A binder at this site on a bacterial YCII-related domain-containing protein had to satisfy two kinds of chemistry at once. Nonpolar side chains from helices, strands and loops offered surface to bury, but among them lay glutamates and exposed backbone groups, which are costly to cover without a polar partner. The binder was a nanobody, and both chains are numbered sequentially as shown. All structures and binding outcomes here were computed, not measured.

Target: MRVMVIVKATADSEAGLMPAPDLVAAMGRFNEDLAAAGLLLAGEGVQPSSKGVRIAFDGPARSLAQGPFFPSEDLLAGFWLWQVKDLDEAVAWARRCPNPMPGPSVIEIRPLYEEADFA

Starting nanobody: QVQLVQSGGGLVQAGGSLRLSCAASVRIPLDYLMGWYRQAPGKQRELVADIVGDGNTDYADSGKGRFTISRDNAKNTVYLQMNRLKPEDTAVYYCHALGSMFRSERAWGQGTQVTVSS

Here is the predicted structure of the unmutated complex.
């Protein structure tokens, strides 16, 4: 199964604070472990929501909102796409991840729809 | 999009030294994990050494104390200095680049043969 692994934003990431060198090193080695195990399909860091836009759909209406957006915990700072056996494997790998933020943070794991989910 | 071009392999007697080079086609950000892997015939590809930033290094036990990874950011080049080579070090050596902080961009060098004769 494939899962999206979402690193939720924090106030620090939304403020554009860059990660410390030691965190970059730890996260790089974690990425290498994922790649070596064959799980790593994709991943990117995203910029703060202040650089983003939302387009709201309501019937024929399309309204634009320029960031920043709130609250931070509803936003993302980055994501991966992993190929795993099941959700338990994804959770086990995520528990091994260094904390990707300088303070308390959240990783959210969401299974992707697969072809078998469509009848 | 990063292309990695390797050089510096070859045949050497046991106890000798070689320096492998890996030049990138573009500037590699300091937050990329750069490294060297090797693969002997019939074996799985294994990590030899990696480096991130300008000095955060890690070494596999097989080469610890004999191998040194280094990085020249001005030349976009990563080096593996291999000293006191043994026949067991005979393999194809691959340069590798992998993004950090959720980036999955990945590149491999073309491979270079290192052969250590007894």
């Amino acid at each position: 199964m494939r899962v999206m692994v979402i690193v939720k934003a924090t106030a620090d990431s939304e403020a554009g604070l860059m990660p410390a060198p030691d965190l970059v090193a730890a996260m790089g080695r974690f990425n290498e472990d994922l790649a070596a195990a064959g799980l790593l399909l994709a991943g990117e860091g995203v910029q703060p929501s202040s650089k983003g836009v939302r387009i709201a759909f309501d019937g024929p209406a399309r309204s634009l909102a320029q960031g920043p957006f709130f609250p931070s915990e509803d936003l993302l700072a980055g994501f991966w796409l992993w190929q795993v056996k099941d959700l338990d494997e994804a959770v086990a790998w995520a528990r091994r991840c260094p904390n990707p933020m300088p303070g308390p943070s959240v990783i959210e794991i969401r299974p992707l729809y697969e072809e078998a989910d469509f009848a | 999009q990063v292309q990695l071009v390797q050089s510096g392999g070859g045949l050497v007697q046991a106890g000798g030294s070689l320096r492998l080079s890996c030049a990138a086609s573009v500037r590699i950000p300091l937050d990329y994990l750069m490294g060297w892997y090797r693969q002997a015939p019939g074996k799985q590809r294994e990590l030899v050494a990696d480096i991130v930033g300008d000095g955060n290094t890690d070494y596999a036990d097989s080469g610890k104390g004999r191998f040194t990874i280094s990085r020249d950011n001005a030349k976009n080049t990563v080096y593996l200095q291999m000293n006191r080579l043994k026949p067991e070090d005979t393999a194809v050596y691959y340069c590798h680049a992998l993004g950090s902080m959720f980036r999955s961009e990945r590149a491999w060098g073309q491979g270079t043969q290192v052969t250590v004769s007894s």

In the starting model, the binder's CDR3 loop laid Met101 against target Pro19, Leu23, Val24 and Met27, while Phe102 reached the strands around Val7 and Trp80. In CDR2, Asp50 formed a salt bridge with target Arg29. Each variant was compared with its parent, the best design up to that point.

## Variant 1

With L33R, L98S and F102K, the nanobody was likely a poorer binder than the parent. Its Leu33 and Leu98 had rested on the target helix around Glu32, and Phe102 against Val7, Met27 and Trp80. The variant could not be placed reliably, but making all these side chains polar plausibly sacrificed hydrophobic burial.

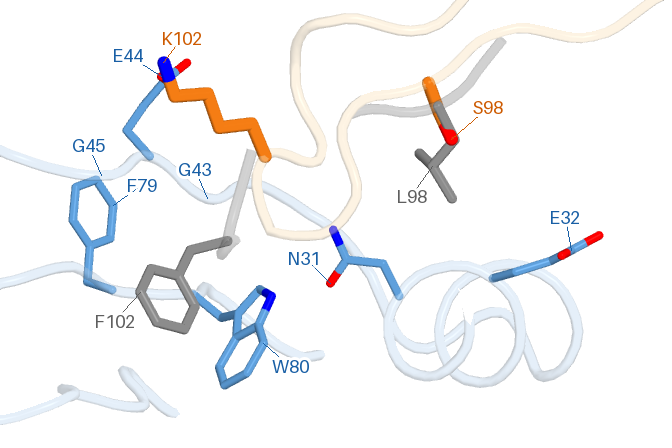
F102K and L98S near target Asn31, Glu32 and Trp80, with the variant laid onto the parent's pose, old side chains gray, new ones orange and target residues blue. Here and below, any dashes link polar atoms that lie close in one sampled model; the description keeps to bonds found in a majority of the models.

## Variant 2

When D31T, D50K and S100V were made, predicted binding was poorer. Binder Asp31 had only grazed target Val24, but Asp50 had paired with Arg29, and Ser100 had hydrogen-bonded to the backbone of Val24 and Gly28. Lysine might repel Arg29, and valine lacks a hydroxyl, though without a dependable pose neither explanation could be checked.

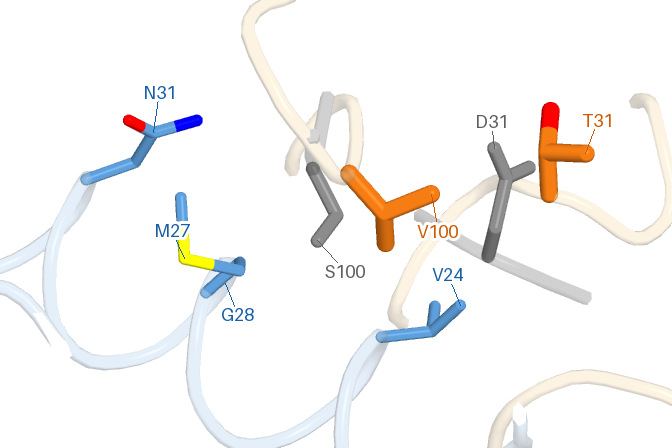
S100V and D31T beside target Val24, Met27, Gly28 and Asn31.

## Variant 3

Swapping in V52I gave a much stronger predicted binder, which became the parent. In CDR2, Val52 had packed against target Ala25, and isoleucine reached Val24 as well. Its extra carbon probably covered more of this nonpolar helix face, outweighing the loss of packing between framework Tyr37 and target Glu32.

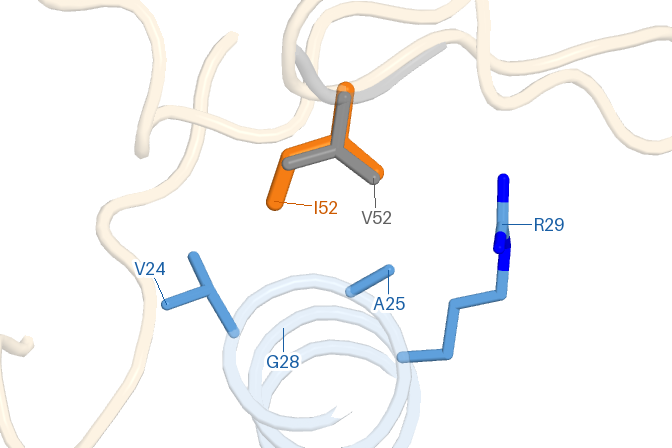
V52I beside target Val24, Ala25, Gly28 and Arg29.

## Variant 4

For L33F with F102L, the prediction was far worse. In CDR1, Leu33 had lain against target Arg29 and Glu32, while Phe102 had occupied the patch around Trp80. No convincing complex emerged. Both positions stayed hydrophobic, so size or shape presumably mattered at one or both.

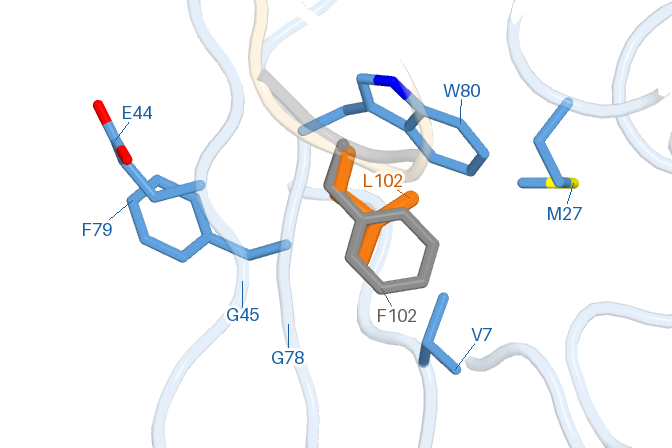
F102L among target Val7, Met27, Glu44 and Trp80.

## Variant 5

R106D in CDR3 likely made a far poorer binder than the parent. Arg106 had only brushed target Ala35, whereas the aspartate sat close to Glu32. Repulsion between the carboxylates probably contributed, and new packing of binder Leu98 on target Ala25 did not compensate.

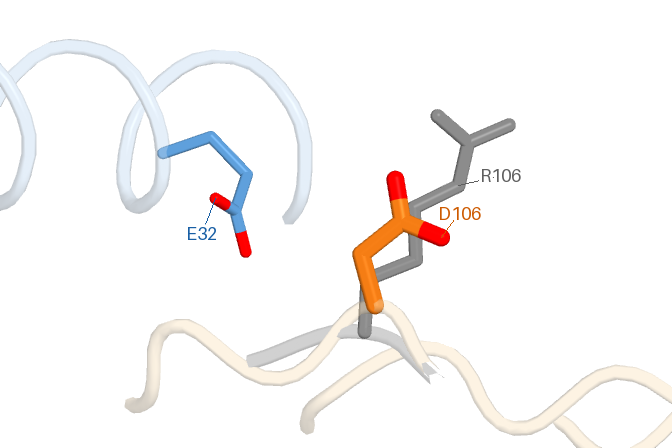
R106D near target Glu32, with the parent laid onto the new pose.

## Variant 6

With N56E in CDR2, binding was expected to be comparable to the parent's, and the replacement was not kept. Asn56 had packed on target Ala25 and hydrogen-bonded to Arg29, while glutamate merely skimmed Pro21. Losing those bonds at no evident cost suggested that they had contributed little.

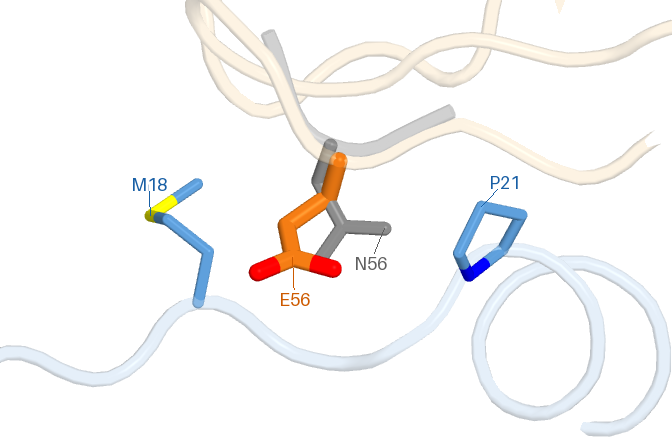
N56E near target Met18 and Pro21, with the parent laid onto the new pose.

## Variant 7

Introducing R106F left a weaker predicted binder. The arginine's light touch on target Ala35 gave way to an equally light one on Glu32, and binder Asp50 gained packing on target Pro21. Since a neutral ring cost less than aspartate had, the position seemed to prefer positive charge and to tolerate negative charge least.

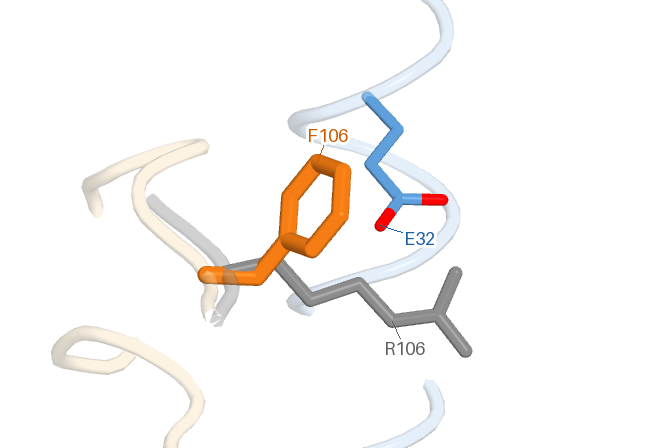
R106F near target Glu32, with the parent laid onto the new pose.

## Variant 8

D31K, F102M and R103G together were predicted to be far worse. Binder Asp31 had been peripheral, but Phe102 had packed against the target's strands, and the backbone of Arg103 had bonded to target Asn31. The pose was uncertain. Losing a rigid ring and adding a flexible glycine may have loosened CDR3.

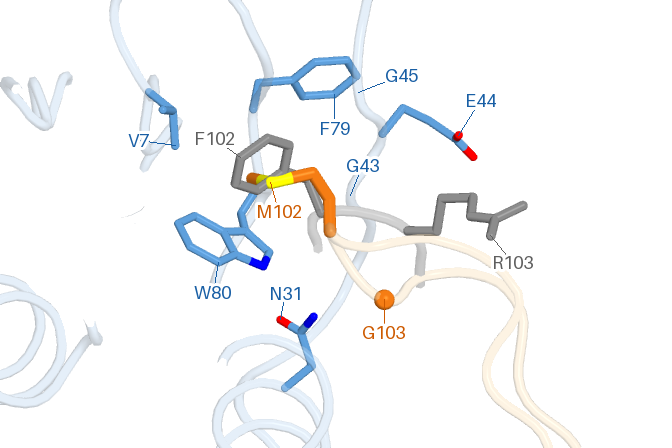
F102M and R103G near target Val7, Asn31, Glu44 and Trp80.

## Variant 9

Carrying D31N, S100G and S104T, the nanobody was likely a better binder, and all three replacements passed into the new parent. Binder residue 31 moved its faint contact from target Val24 to Met18. Gly100 only grazed Val24, without the serine's hydrogen bonds. Thr104 packed on target Asn31, giving up the serine's packing on Leu40 and Ala42 and its bonds to Gly43. Binder Ile52 also left Val24.

These mostly lost contacts did not explain the gain. Glycine may have let CDR3 settle differently, but no replacement was tested alone.

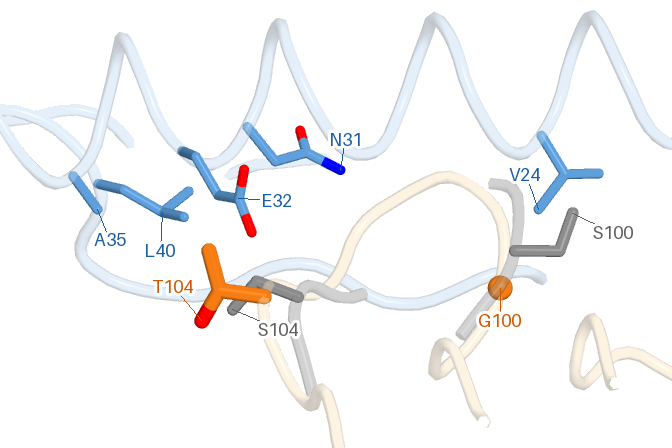
S104T and S100G near target Val24, Asn31 and Leu40, with the parent laid onto the new pose.

## Variant 10

When I52V and L98Q were made, predicted binding improved, and both were carried forward. Binder Ile52 by now lay on target Met18, Pro19 and Pro21, and valine exchanged Pro19 for Val24. In CDR3, Leu98 had packed on Val24 and Gly28, whereas glutamine hydrogen-bonded to the Val24 backbone.

Such a directional bond could fix the binder's position along the helix, though the credit belonged to the pair. Position 52 had changed neighbors since variant 3, so isoleucine's earlier advantage need not have applied.

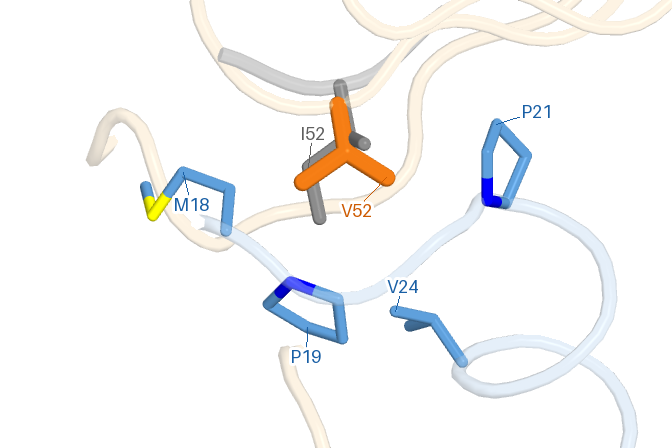
I52V beside target Met18, Pro19, Pro21 and Val24.

## Variant 11

Swapping in G100F, T104I and R106K gave a much weaker predicted binder. Phe100 added packing on target Met18, Pro19 and Val24, Ile104 moved from Asn31 to Leu40, and Lys106 kept the salt bridge that Arg106 now made with Glu32. Binder Phe102, however, lost target Phe79. The added bulk may have disturbed the seating of CDR3.

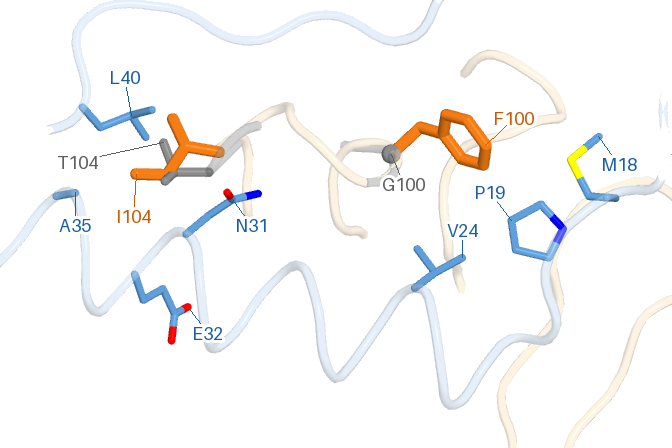
T104I and G100F near target Met18, Val24, Asn31 and Leu40.

## Variant 12

For M101F, the prediction was far worse. Like the methionine, the new CDR3 ring touched target Pro19, Leu23, Val24, Met27 and Pro100, and the backbone bond to Asn31 remained. The contacts therefore offered no explanation. A flexible, unbranched chain may simply have fitted this hollow better than a rigid ring.

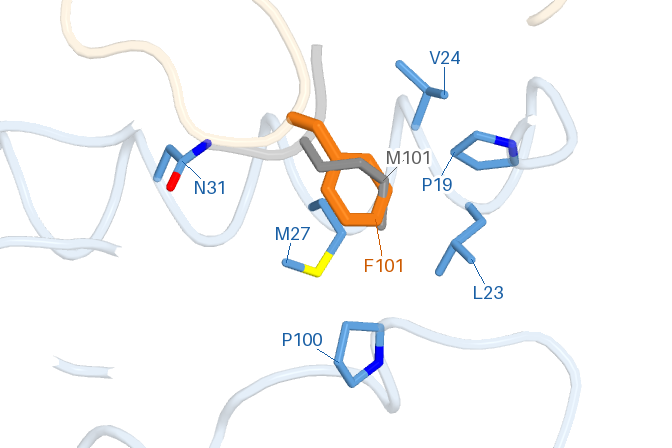
M101F among target Pro19, Leu23, Val24, Met27 and Pro100.

## Variant 13

D58N, Q98L and T104S likely made a far poorer binder than the parent. Binder residue 58 moved from target Pro21 to Arg29, Leu98 packed on Gly28 without the bond to Val24, and Ser104 left Asn31 for Leu40, Ala42 and Gly43. The whole nanobody shifted toward its starting arrangement, with Leu33 leaving Pro21 and Val24 and Asp50 rejoining Arg29. That restored salt bridge apparently could not repay the losses.

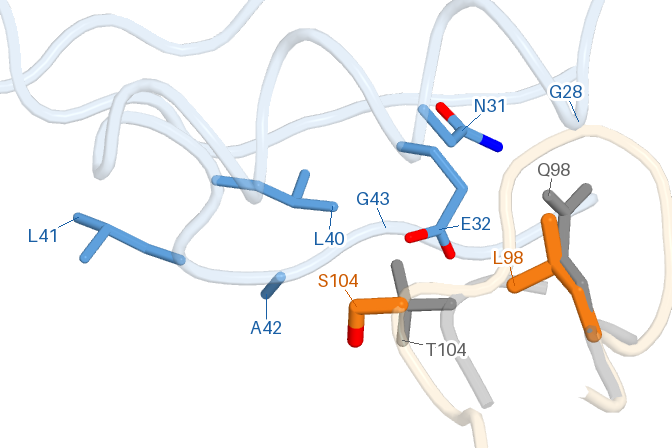
T104S and Q98L near target Gly28, Asn31, Leu40 and Gly43, with the parent laid onto the new pose.

## Variant 14

With Q98L and G100V, binding was expected to be far poorer. Both original CDR3 residues had faced target Val24, Gln98 through a hydrogen bond and Gly100 through a light touch. No trustworthy pose was found. Leucine could not supply that bond, and valine may have constrained the loop.

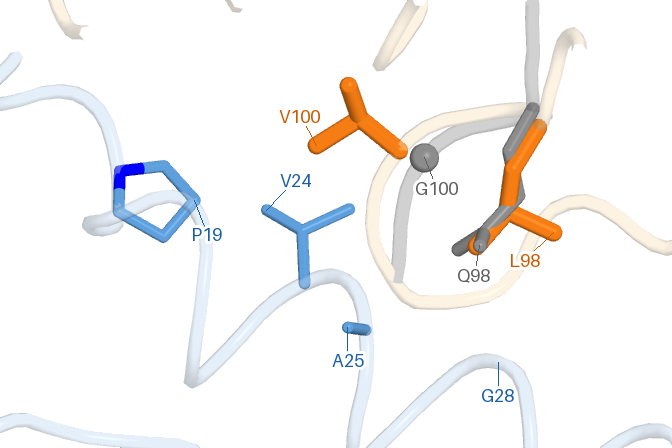
Q98L and G100V near target Pro19, Val24, Ala25 and Gly28.

## Variant 15

Introducing V52I, G55S and F102W left a weaker predicted binder. Ile52 added target Pro19 to the valine's contacts, and binder residue 55 stayed clear of the target. Trp102 retained most of the phenylalanine's neighbors but lost Phe79, while binder Arg103 lost its backbone bond to Asn31. The larger ring may have nudged the loop, although its effect was not isolated.

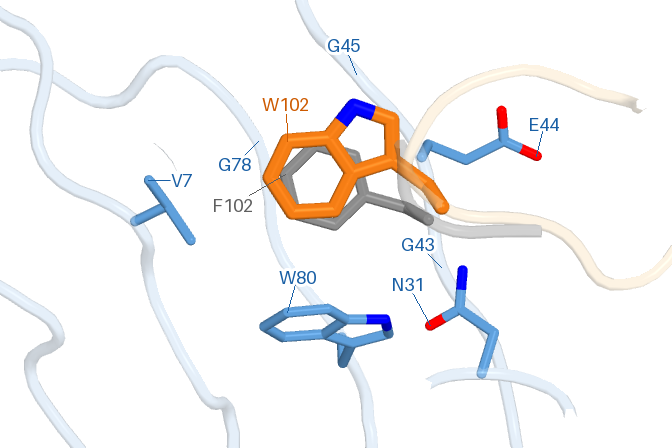
F102W among target Val7, Glu44, Gly78 and Trp80.

## Variant 16

V52L with N56R was predicted to be worse. Leu52 traded target Met18 for Ala20. Arg56 kept the hydrogen bonds that Asn56 now made to the Met18 and Pro19 backbone, and added packing on Met18 and Pro21. Yet binder Asp50 and Asp58 both lost Pro21, suggesting that the longer side chains held the rest of CDR2 away.

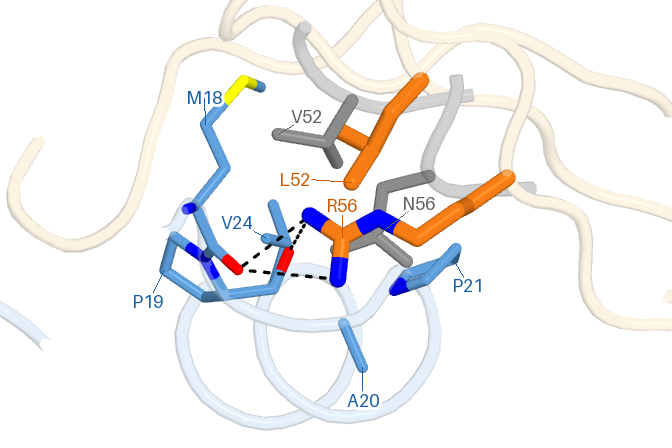
N56R and V52L beside target Met18, Pro19, Ala20, Pro21 and Val24.

## Variant 17

Q98I alone likely made a far poorer binder than the parent. Isoleucine packed on target Gly28, Asn31 and Glu32 instead of bonding to the Val24 backbone. The pose slid much as in variant 13, with binder Leu33 and Asp50 leaving Pro21 for Arg29. This single replacement gave the clearest evidence that Gln98 helped hold the favored position.

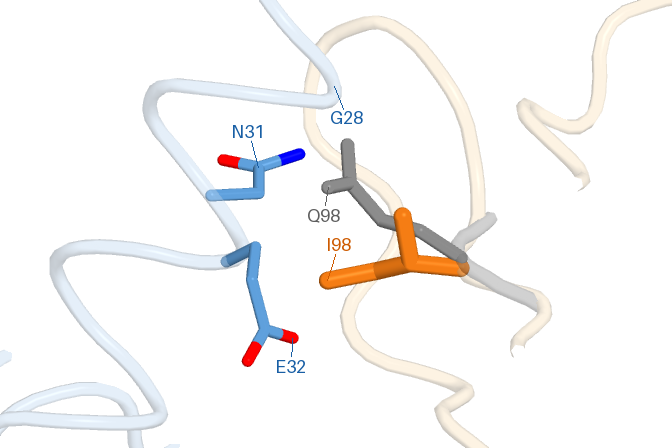
Q98I near target Gly28, Asn31 and Glu32, with the parent laid onto the new pose.

## Variant 18

When G99F was made, predicted binding was far poorer. Neither residue touched the target consistently, and target Pro21 merely exchanged binder Asp50 for Asn56, so the contacts explained little. CDR3 may have needed glycine's small size or backbone freedom here.

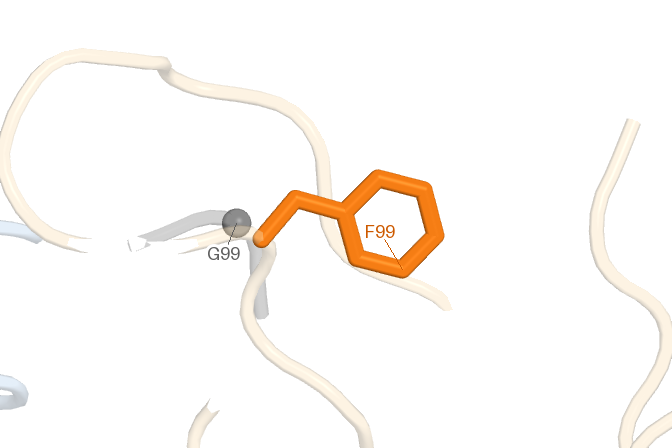
G99F, with no target residue close enough to be drawn.

## Variant 19

Swapping in G100S and F102W gave a much weaker predicted binder. Ser100 grazed target Asn31 as well as Val24, without recovering its original hydrogen bonds, and Trp102 gained Ala77 but lost Val7. Either could have unsettled CDR3, and their effects could not be separated.

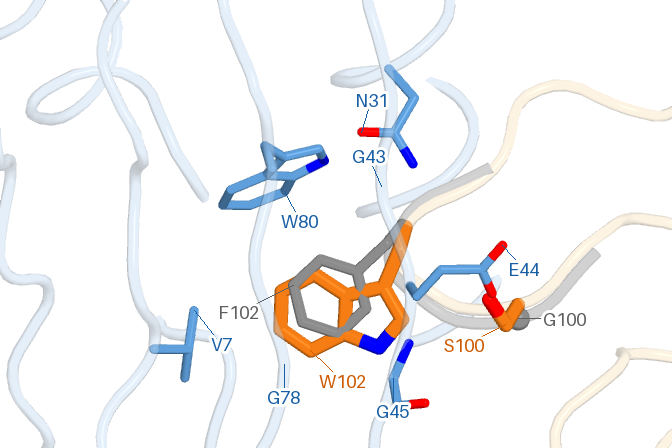
F102W and G100S near target Val7, Asn31, Glu44 and Trp80.

## What the predictions favored

The best design was variant 10, predicted to bind far better than the start and modelled with a confident interface. It retained D31N, L98Q, S100G and S104T, with position 52 back at valine.

Final nanobody: QVQLVQSGGGLVQAGGSLRLSCAASVRIPLNYLMGWYRQAPGKQRELVADIVGDGNTDYADSGKGRFTISRDNAKNTVYLQMNRLKPEDTAVYYCHAQGGMFRTERAWGQGTQVTVSS

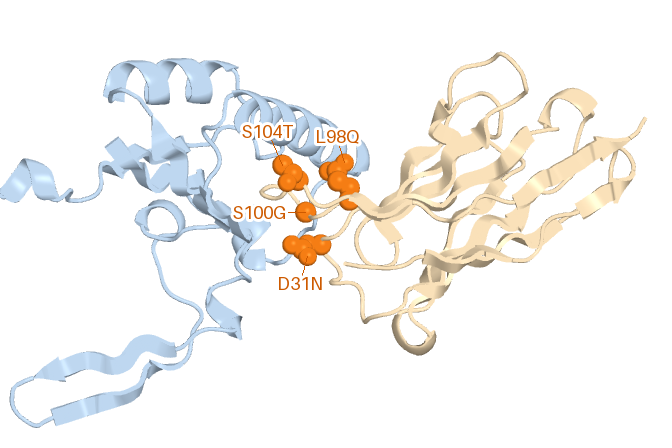
The final complex, with the target pale blue, the binder pale orange and the side chains that differ from the start as orange spheres.

The predictions favored a CDR3 with flexible, nonpolar Met101 against target Leu23, Val24 and Met27, and Phe102 on the strands around Val7, Phe79 and Trp80. Every variant that replaced Phe102 fared worse, although each carried other changes. Glycine was preferred at binder position 99 and, less certainly, at 100.

Polar groups were favored where they had specific partners. Binder Gln98 bonded to the target's Val24 backbone, Asn56 to the Met18 and Pro19 backbone, and Arg103 and Arg106 paired with Glu44 and Glu32, respectively. Binder Thr104 rested on target Asn31, while Leu33, Asp50, Val52 and Asp58 gathered around target Pro21, where compact CDR2 side chains appeared to suit the final pose.

The replacements to avoid, by these predictions, were an acidic or aromatic residue at binder position 106, a branched hydrophobic one in place of Gln98, and a bulky ring at 99 or 101. Extra hydrophobic contact seemed worthwhile only when it left the rest of the interface well seated.